Nanobody mutations against a Myroides histidine kinase

A tyrosine on a helix of the target, a histidine kinase from Myroides, marked the binding site. Beside it lay a hydrophobic patch of methionine and leucine, with strands and loops forming much of the remaining surface.

Target sequence: MGMISCSKHGLSGILSCMGQDLVDKIQLGEEVLSTSLCKIKVVMHIDIEDKLEFSYVLSLETKDRLKLADRYEISKDEDLTSLDSLYKSLGVICVRCFAEYQYKDAFKGFLIGAEVL

Starting nanobody: QVQLQESGGGLVQPGGSLRLSCAASGFRFRWYDMSWVRQAPGEGREWVSYIEKFTNRTYYADSVKGRFTIARDNVKNTLYLLMDSLKSDDTAVYYCARENNGVVPSTKGSGKDVWGQGTQVTVSS

All structures and binding outcomes here were computational predictions, not measurements. Residues were numbered sequentially along each chain, without an antibody scheme.

That tyrosine, target Tyr87, met the binder's CDR2 loop, while CDR1 lay against target Met44, Ile46 and their neighbors. Each mutant was built on the best design so far, called the baseline, and compared with it.

1. W31D replaced a CDR1 tryptophan that lay against target Met44 to Ile46 and Ile74 to Lys76 and hydrogen-bonded to target Asp77. The calculation strongly disfavored it. The mutant could not be placed reliably, probably because aspartate gave up a broad nonpolar surface and brought negative charge near target Asp77.

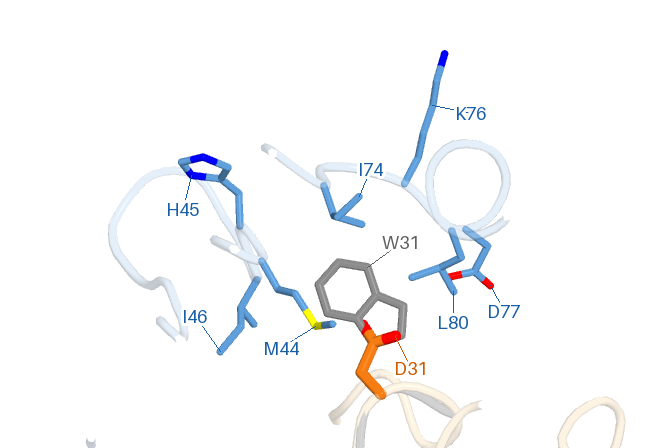
W31D beside target Met44, Ile46 and Asp77, with the old side chain gray, the new one orange and target residues blue. These views use one predicted model apiece and draw its polar contacts as dashes; a bond that most other predictions lack is treated as absent in the text.

2. R28G+N101R changed a CDR1 arginine that grazed target His45, Ile46 and Ser75 to Asp77, and a CDR3 asparagine that brushed target Phe54. The pair was predicted to impair binding. No dependable binding mode emerged, and such light original contacts did not reveal which mutation was responsible.

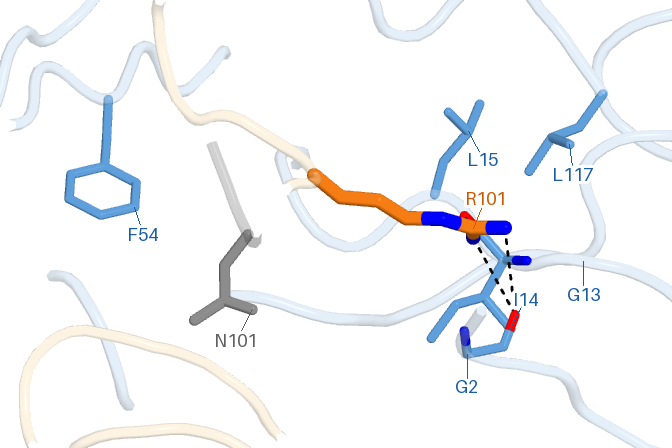
N101R near target Gly2, Ile14 and Phe54.

3. Y32F removed the hydroxyl from a CDR1 tyrosine resting on target Leu52. Predicted binding stayed about the same, and the baseline stood. Phenylalanine kept that contact, while a shift of the binder brought its Lys53 to target Tyr87 and its Val103 to target Cys17 and Ser55. The hydroxyl appeared dispensable.

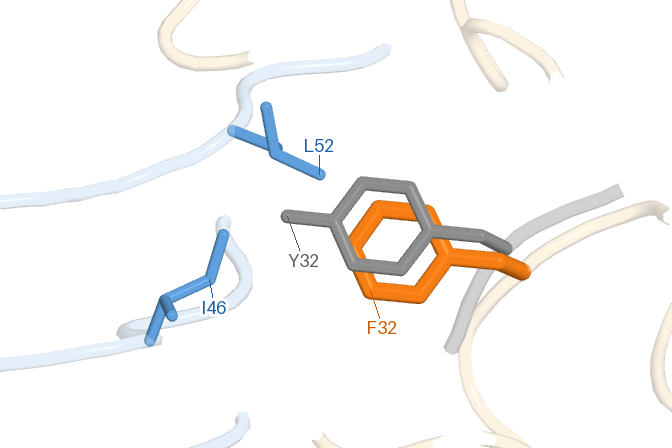
Y32F beside target Ile46 and Leu52.

4. F54Y+S110M altered a CDR2 phenylalanine set among target Met44, Leu80 and Tyr87, and a CDR3 serine without a consistent partner. This mutant was disfavored by the calculation, and its position on the target was uncertain. A hydroxyl may have suited the hydrophobic patch poorly, although the methionine could also have been responsible.

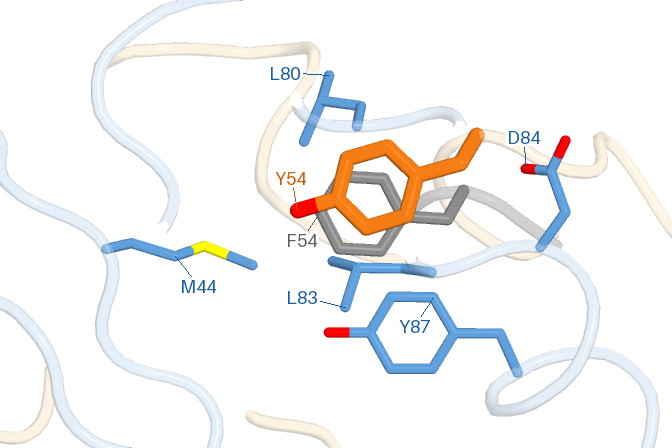
F54Y among target Met44, Leu80 and Tyr87.

5. Y50F+G102P changed a CDR2 tyrosine touching target Met1 and Gly2, and a CDR3 glycine that skimmed target Glu53 and Phe54. The calculation was essentially indifferent, so neither was kept. In a shifted pose, binder Phe50 met target Gly2 and Ile14, and the proline met target Phe54. Binder Tyr59 lost target Ile14, suggesting that contacts had merely been traded.

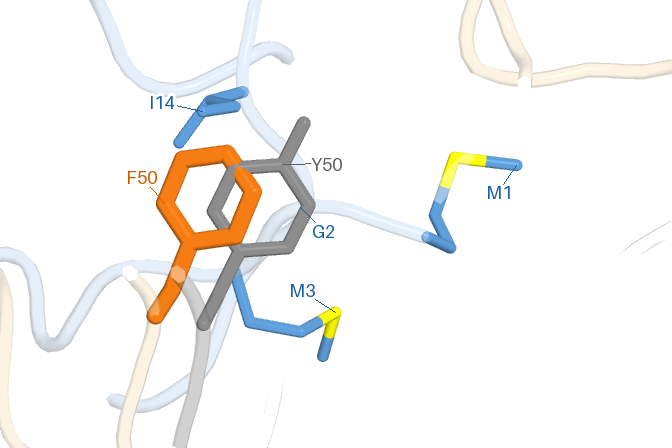
Y50F near target Met1, Gly2 and Ile14.

6. P105Y replaced a CDR3 proline that had no lasting contact with the target. It was predicted to improve binding greatly and entered the baseline. The binder shifted, and the tyrosine lay against target Lys51 and Glu53, forming a backbone-to-backbone hydrogen bond with the latter. Proline lacks an amide hydrogen and restricts the backbone, so its removal plausibly let CDR3 pair with this target strand while the ring covered nearby side chains. Binder Asn101 also gained a hydrogen bond to target Ser16.

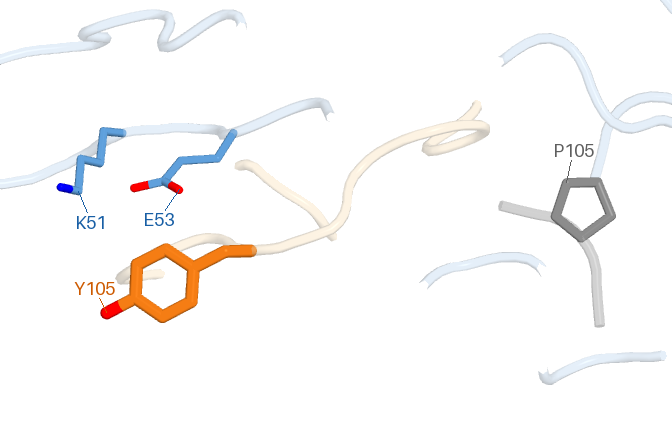
P105Y beside target Lys51 and Glu53.

7. R57H+Y59D changed two CDR2 residues: an arginine hydrogen-bonded to the backbone of target Leu90, and a tyrosine against target Ile4 and Val92. Together they were expected to hurt badly. Histidine found no regular partner, and aspartate only grazed target Ile4. Shorter reach at one position and a charge facing nonpolar residues at the other were both plausible causes.

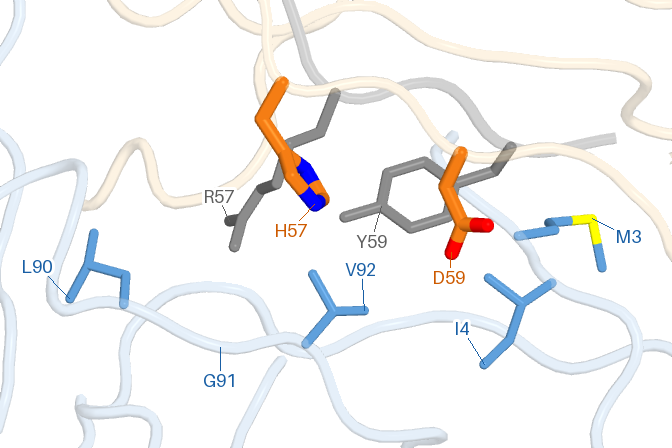
R57H+Y59D near target Ile4, Leu90 and Val92.

8. N100V+V103Y replaced, in CDR3, an asparagine with no stable contact and a valine touching target Leu52 and Phe54. The calculation favored the pair, and both were carried forward. The new Val100 took over contact with target Phe54, while binder Tyr103 reached target Leu111 and Ile112 and paired its backbone with target Ser55. Wider hydrophobic coverage and longer strand pairing probably contributed, though neither mutation was tested alone.

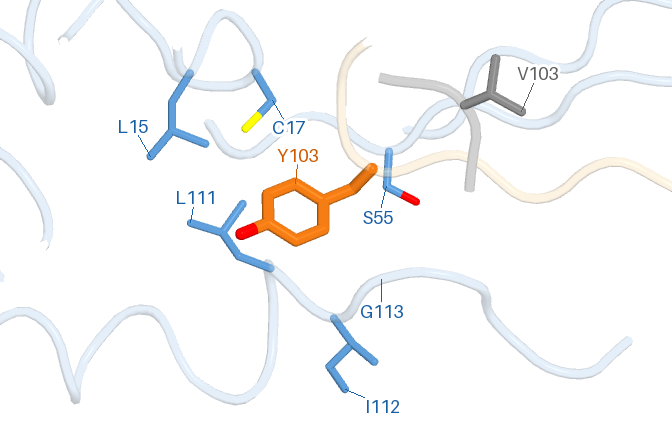
V103Y near target Ser55, Leu111 and Ile112.

9. N101L+Y103F changed an asparagine that touched target Met1 and hydrogen-bonded to the backbone of target Gly2, and the tyrosine just placed at target Ser55, Leu111 and Ile112. Little change in binding was predicted, and the baseline remained. Leucine contacted target Gly2, Ile14 and Glu115, while phenylalanine lay against target Leu52 and Phe54. New nonpolar contacts may have offset the lost hydrogen bonds.

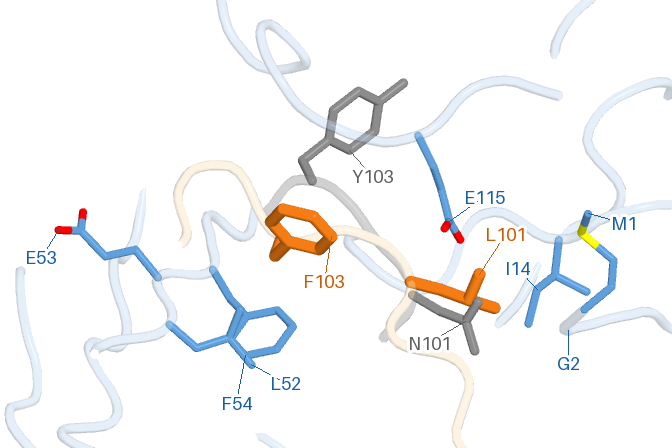
N101L+Y103F among target Gly2, Ile14, Leu52 and Phe54.

10. E52I+S110F replaced a CDR2 glutamate in faint contact with target Ser16 and Val92, and a serine that by now touched target Ile46 and Leu52 and hydrogen-bonded to target Asp50. Binding was predicted to be severely impaired, and the modelling gave no trustworthy complex. Phenylalanine could not supply the serine's hydrogen bond and may have crowded its site, but a cost from losing the glutamate could not be excluded.

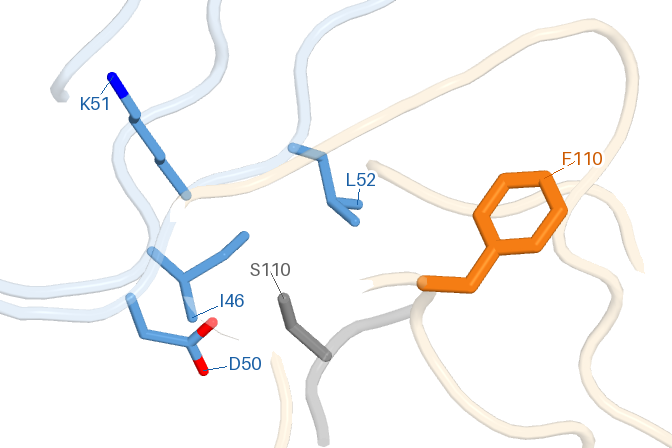
S110F near target Ile46, Asp50 and Leu52.

11. R28Y+F54L changed an arginine hydrogen-bonded to the backbone of target Ser75, and the phenylalanine among target Met44, Leu80 and Tyr87. The mutant was heavily disfavored by the calculation. Tyrosine touched target Ile46 without replacing the hydrogen bond, and leucine exchanged target Met44 for target Leu83. Binder Glu99 and Asn101 also lost their bonds to the backbone of target Gly2, so polar losses may have outweighed the new packing.

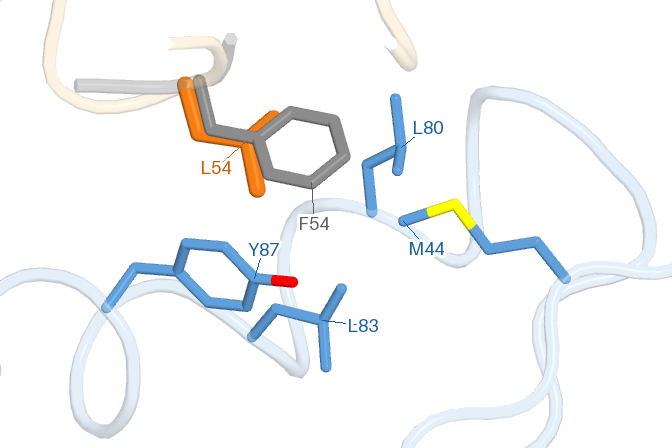
F54L among target Met44, Leu80, Leu83 and Tyr87.

12. K108S+D113T replaced a CDR3 lysine that formed a salt bridge with target Glu49 and touched target Asp50, and an aspartate lacking any persistent contact. The combination was expected to help and joined the baseline. Serine hydrogen-bonded to target Asp50, while threonine remained without a partner. Elsewhere, binder Arg28 gained a salt bridge with target Asp77, and binder Val104 reached target Leu52. A short hydrogen-bond donor may have seated the loop better, although removing the aspartate's charge could have acted indirectly.

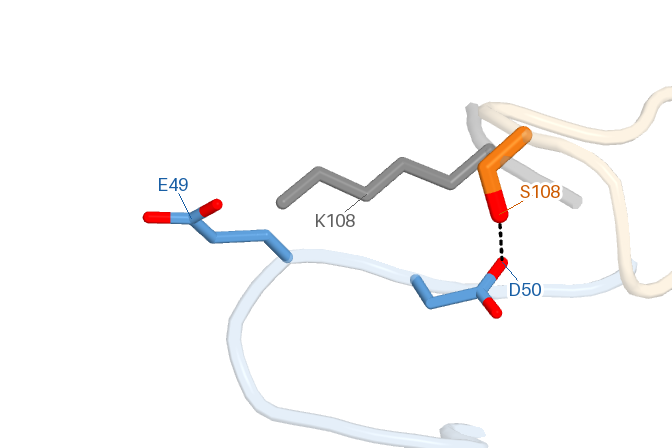
K108S beside target Glu49 and Asp50.

13. S106I+T107Y altered a serine that brushed target Lys51 and Leu52, and a threonine hydrogen-bonded to target Asp50 and the backbones of target Glu49 and Lys51. The prediction hardly moved, and neither was adopted. Isoleucine settled against target Leu52, while tyrosine kept the packing and backbone pairing with target Lys51 but lost the other bonds. The retained pairing and added packing perhaps compensated.

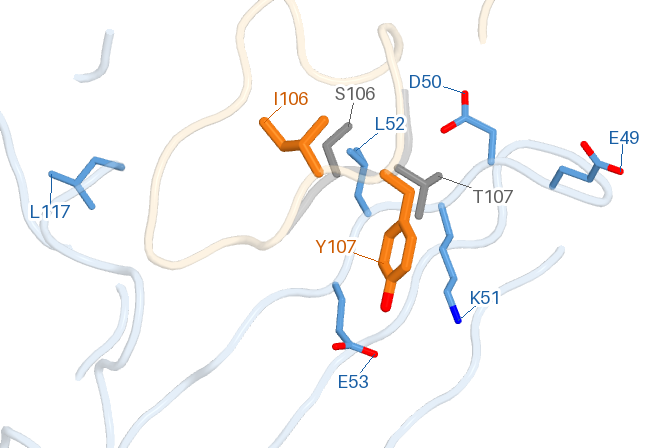
S106I+T107Y along target Asp50, Lys51 and Leu52.

14. F54W+R57F enlarged the ring facing target Met44, Leu80 and Tyr87 and replaced the arginine bonded to the backbone of target Leu90. The calculation disfavored this by a wide margin. Tryptophan added target Leu83 and phenylalanine touched target Val92, but the arginine's bond disappeared, as did the salt bridge from binder Arg28 to target Asp77. Added bulk may have disturbed neighboring contacts, though the two mutations' effects were not separable.

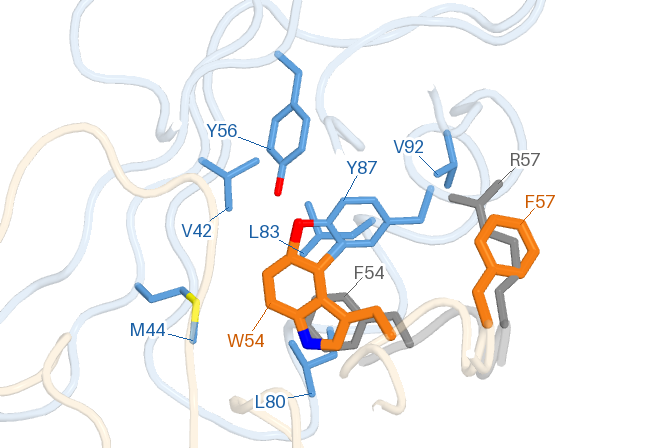
F54W+R57F near target Met44, Leu83, Tyr87 and Val92.

15. S108I replaced the serine hydrogen-bonded to target Asp50. This single mutation was expected to hurt greatly. The binder moved, leaving isoleucine only grazing target Met1; binder Val100 lost target Phe54, and binder Tyr103 lost target Ser55 and Leu111. A branched nonpolar group apparently could not satisfy the acidic spot that both lysine and serine had engaged.

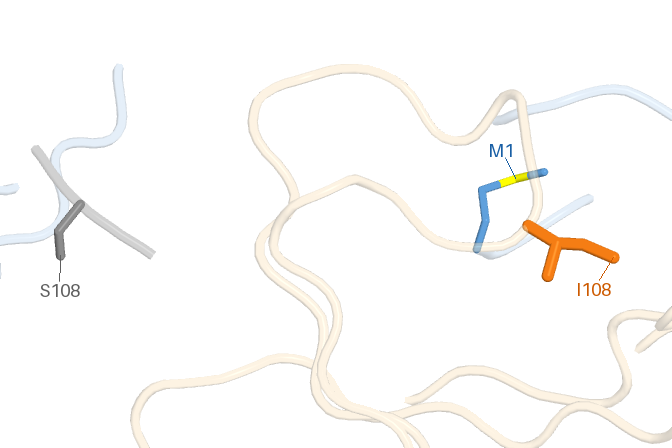
S108I with target Met1.

16. F54V shrank the CDR2 side chain lying among target Met44, Leu80 and Tyr87. It was predicted to improve binding and was retained. Valine touched only target Tyr87, but binder Lys53 gained target Met44, binder Arg30 gained target Asp77, and binder Tyr59 regained target Ile14. A compact residue probably let its neighbors settle closer. That reading fitted the disfavored tyrosine, leucine and tryptophan mutants, although each had carried a second mutation.

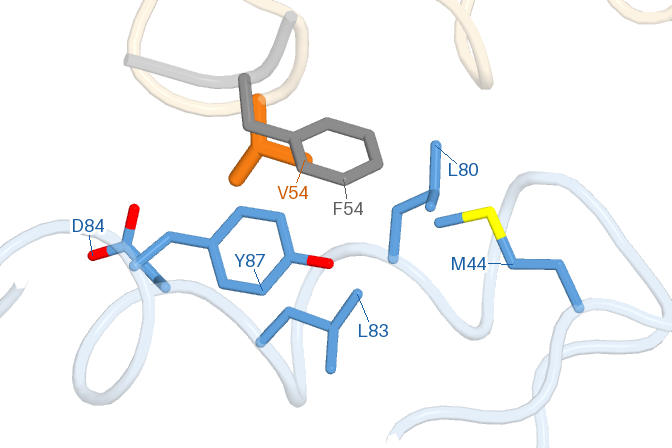
F54V among target Met44, Leu80 and Tyr87.

17. Y32M exchanged the CDR1 ring on target Leu52 for a flexible chain. It was predicted to impair binding sharply. Methionine still touched target Leu52, but binder Asn101 lost hydrogen bonds to the backbones of target Ile14 and Ser16, and binder Tyr103 lost target Glu115. The local contact did not explain the result. Since phenylalanine had been tolerated on an earlier baseline, a rigid ring here may have helped support CDR3.

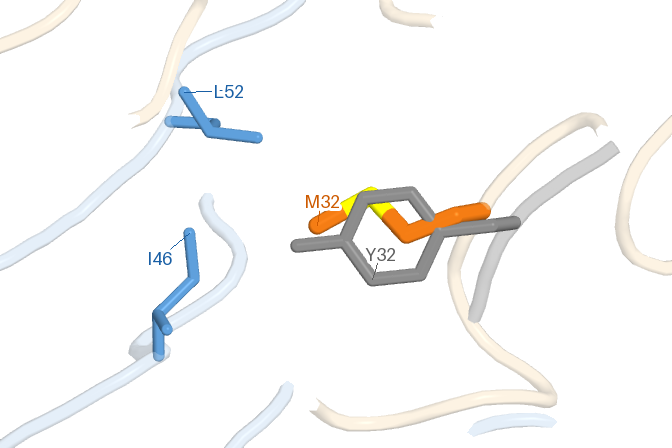
Y32M beside target Ile46 and Leu52.

The best design overall was mutant 16, which carried F54V+N100V+V103Y+P105Y+K108S+D113T. The calculation strongly favored it over the starting nanobody and placed its interface with confidence.

Final sequence: QVQLQESGGGLVQPGGSLRLSCAASGFRFRWYDMSWVRQAPGEGREWVSYIEKVTNRTYYADSVKGRFTIARDNVKNTLYLLMDSLKSDDTAVYYCAREVNGYVYSTSGSGKTVWGQGTQVTVSS

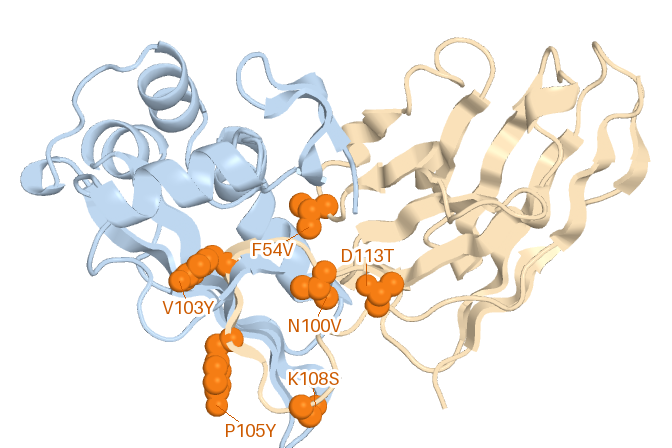
The final complex, with the target pale blue, the binder pale orange and the side chains that differed from the start as orange spheres.

Against this target, the predictions favored a CDR3 that ran along a strand, with binder Tyr103, Tyr105 and Thr107 pairing their backbones with target Ser55, Glu53 and Lys51. They favored tyrosine over proline at binder position 105, and nonpolar or aromatic side chains at 100 and 103 to cover target Phe54 and Leu111. Near target Asp50, the preferred designs had small hydrogen-bonding residues, binder Ser108 and Ser110.

In the binder's other loops, the predictions favored the broad ring of Trp31, an aromatic residue at 32 and a compact valine at 54 against target Tyr87. Binder Arg28, Arg57 and Tyr59 also seemed worth keeping, the arginines for their reach to the target backbone and the tyrosine for its packing, although that evidence came only from double mutants. The changes to avoid, by these calculations, were acids on nonpolar surfaces, loss of the CDR1 rings, a bulky hydrophobic residue at binder position 108 and probably 110, and larger side chains at binder position 54.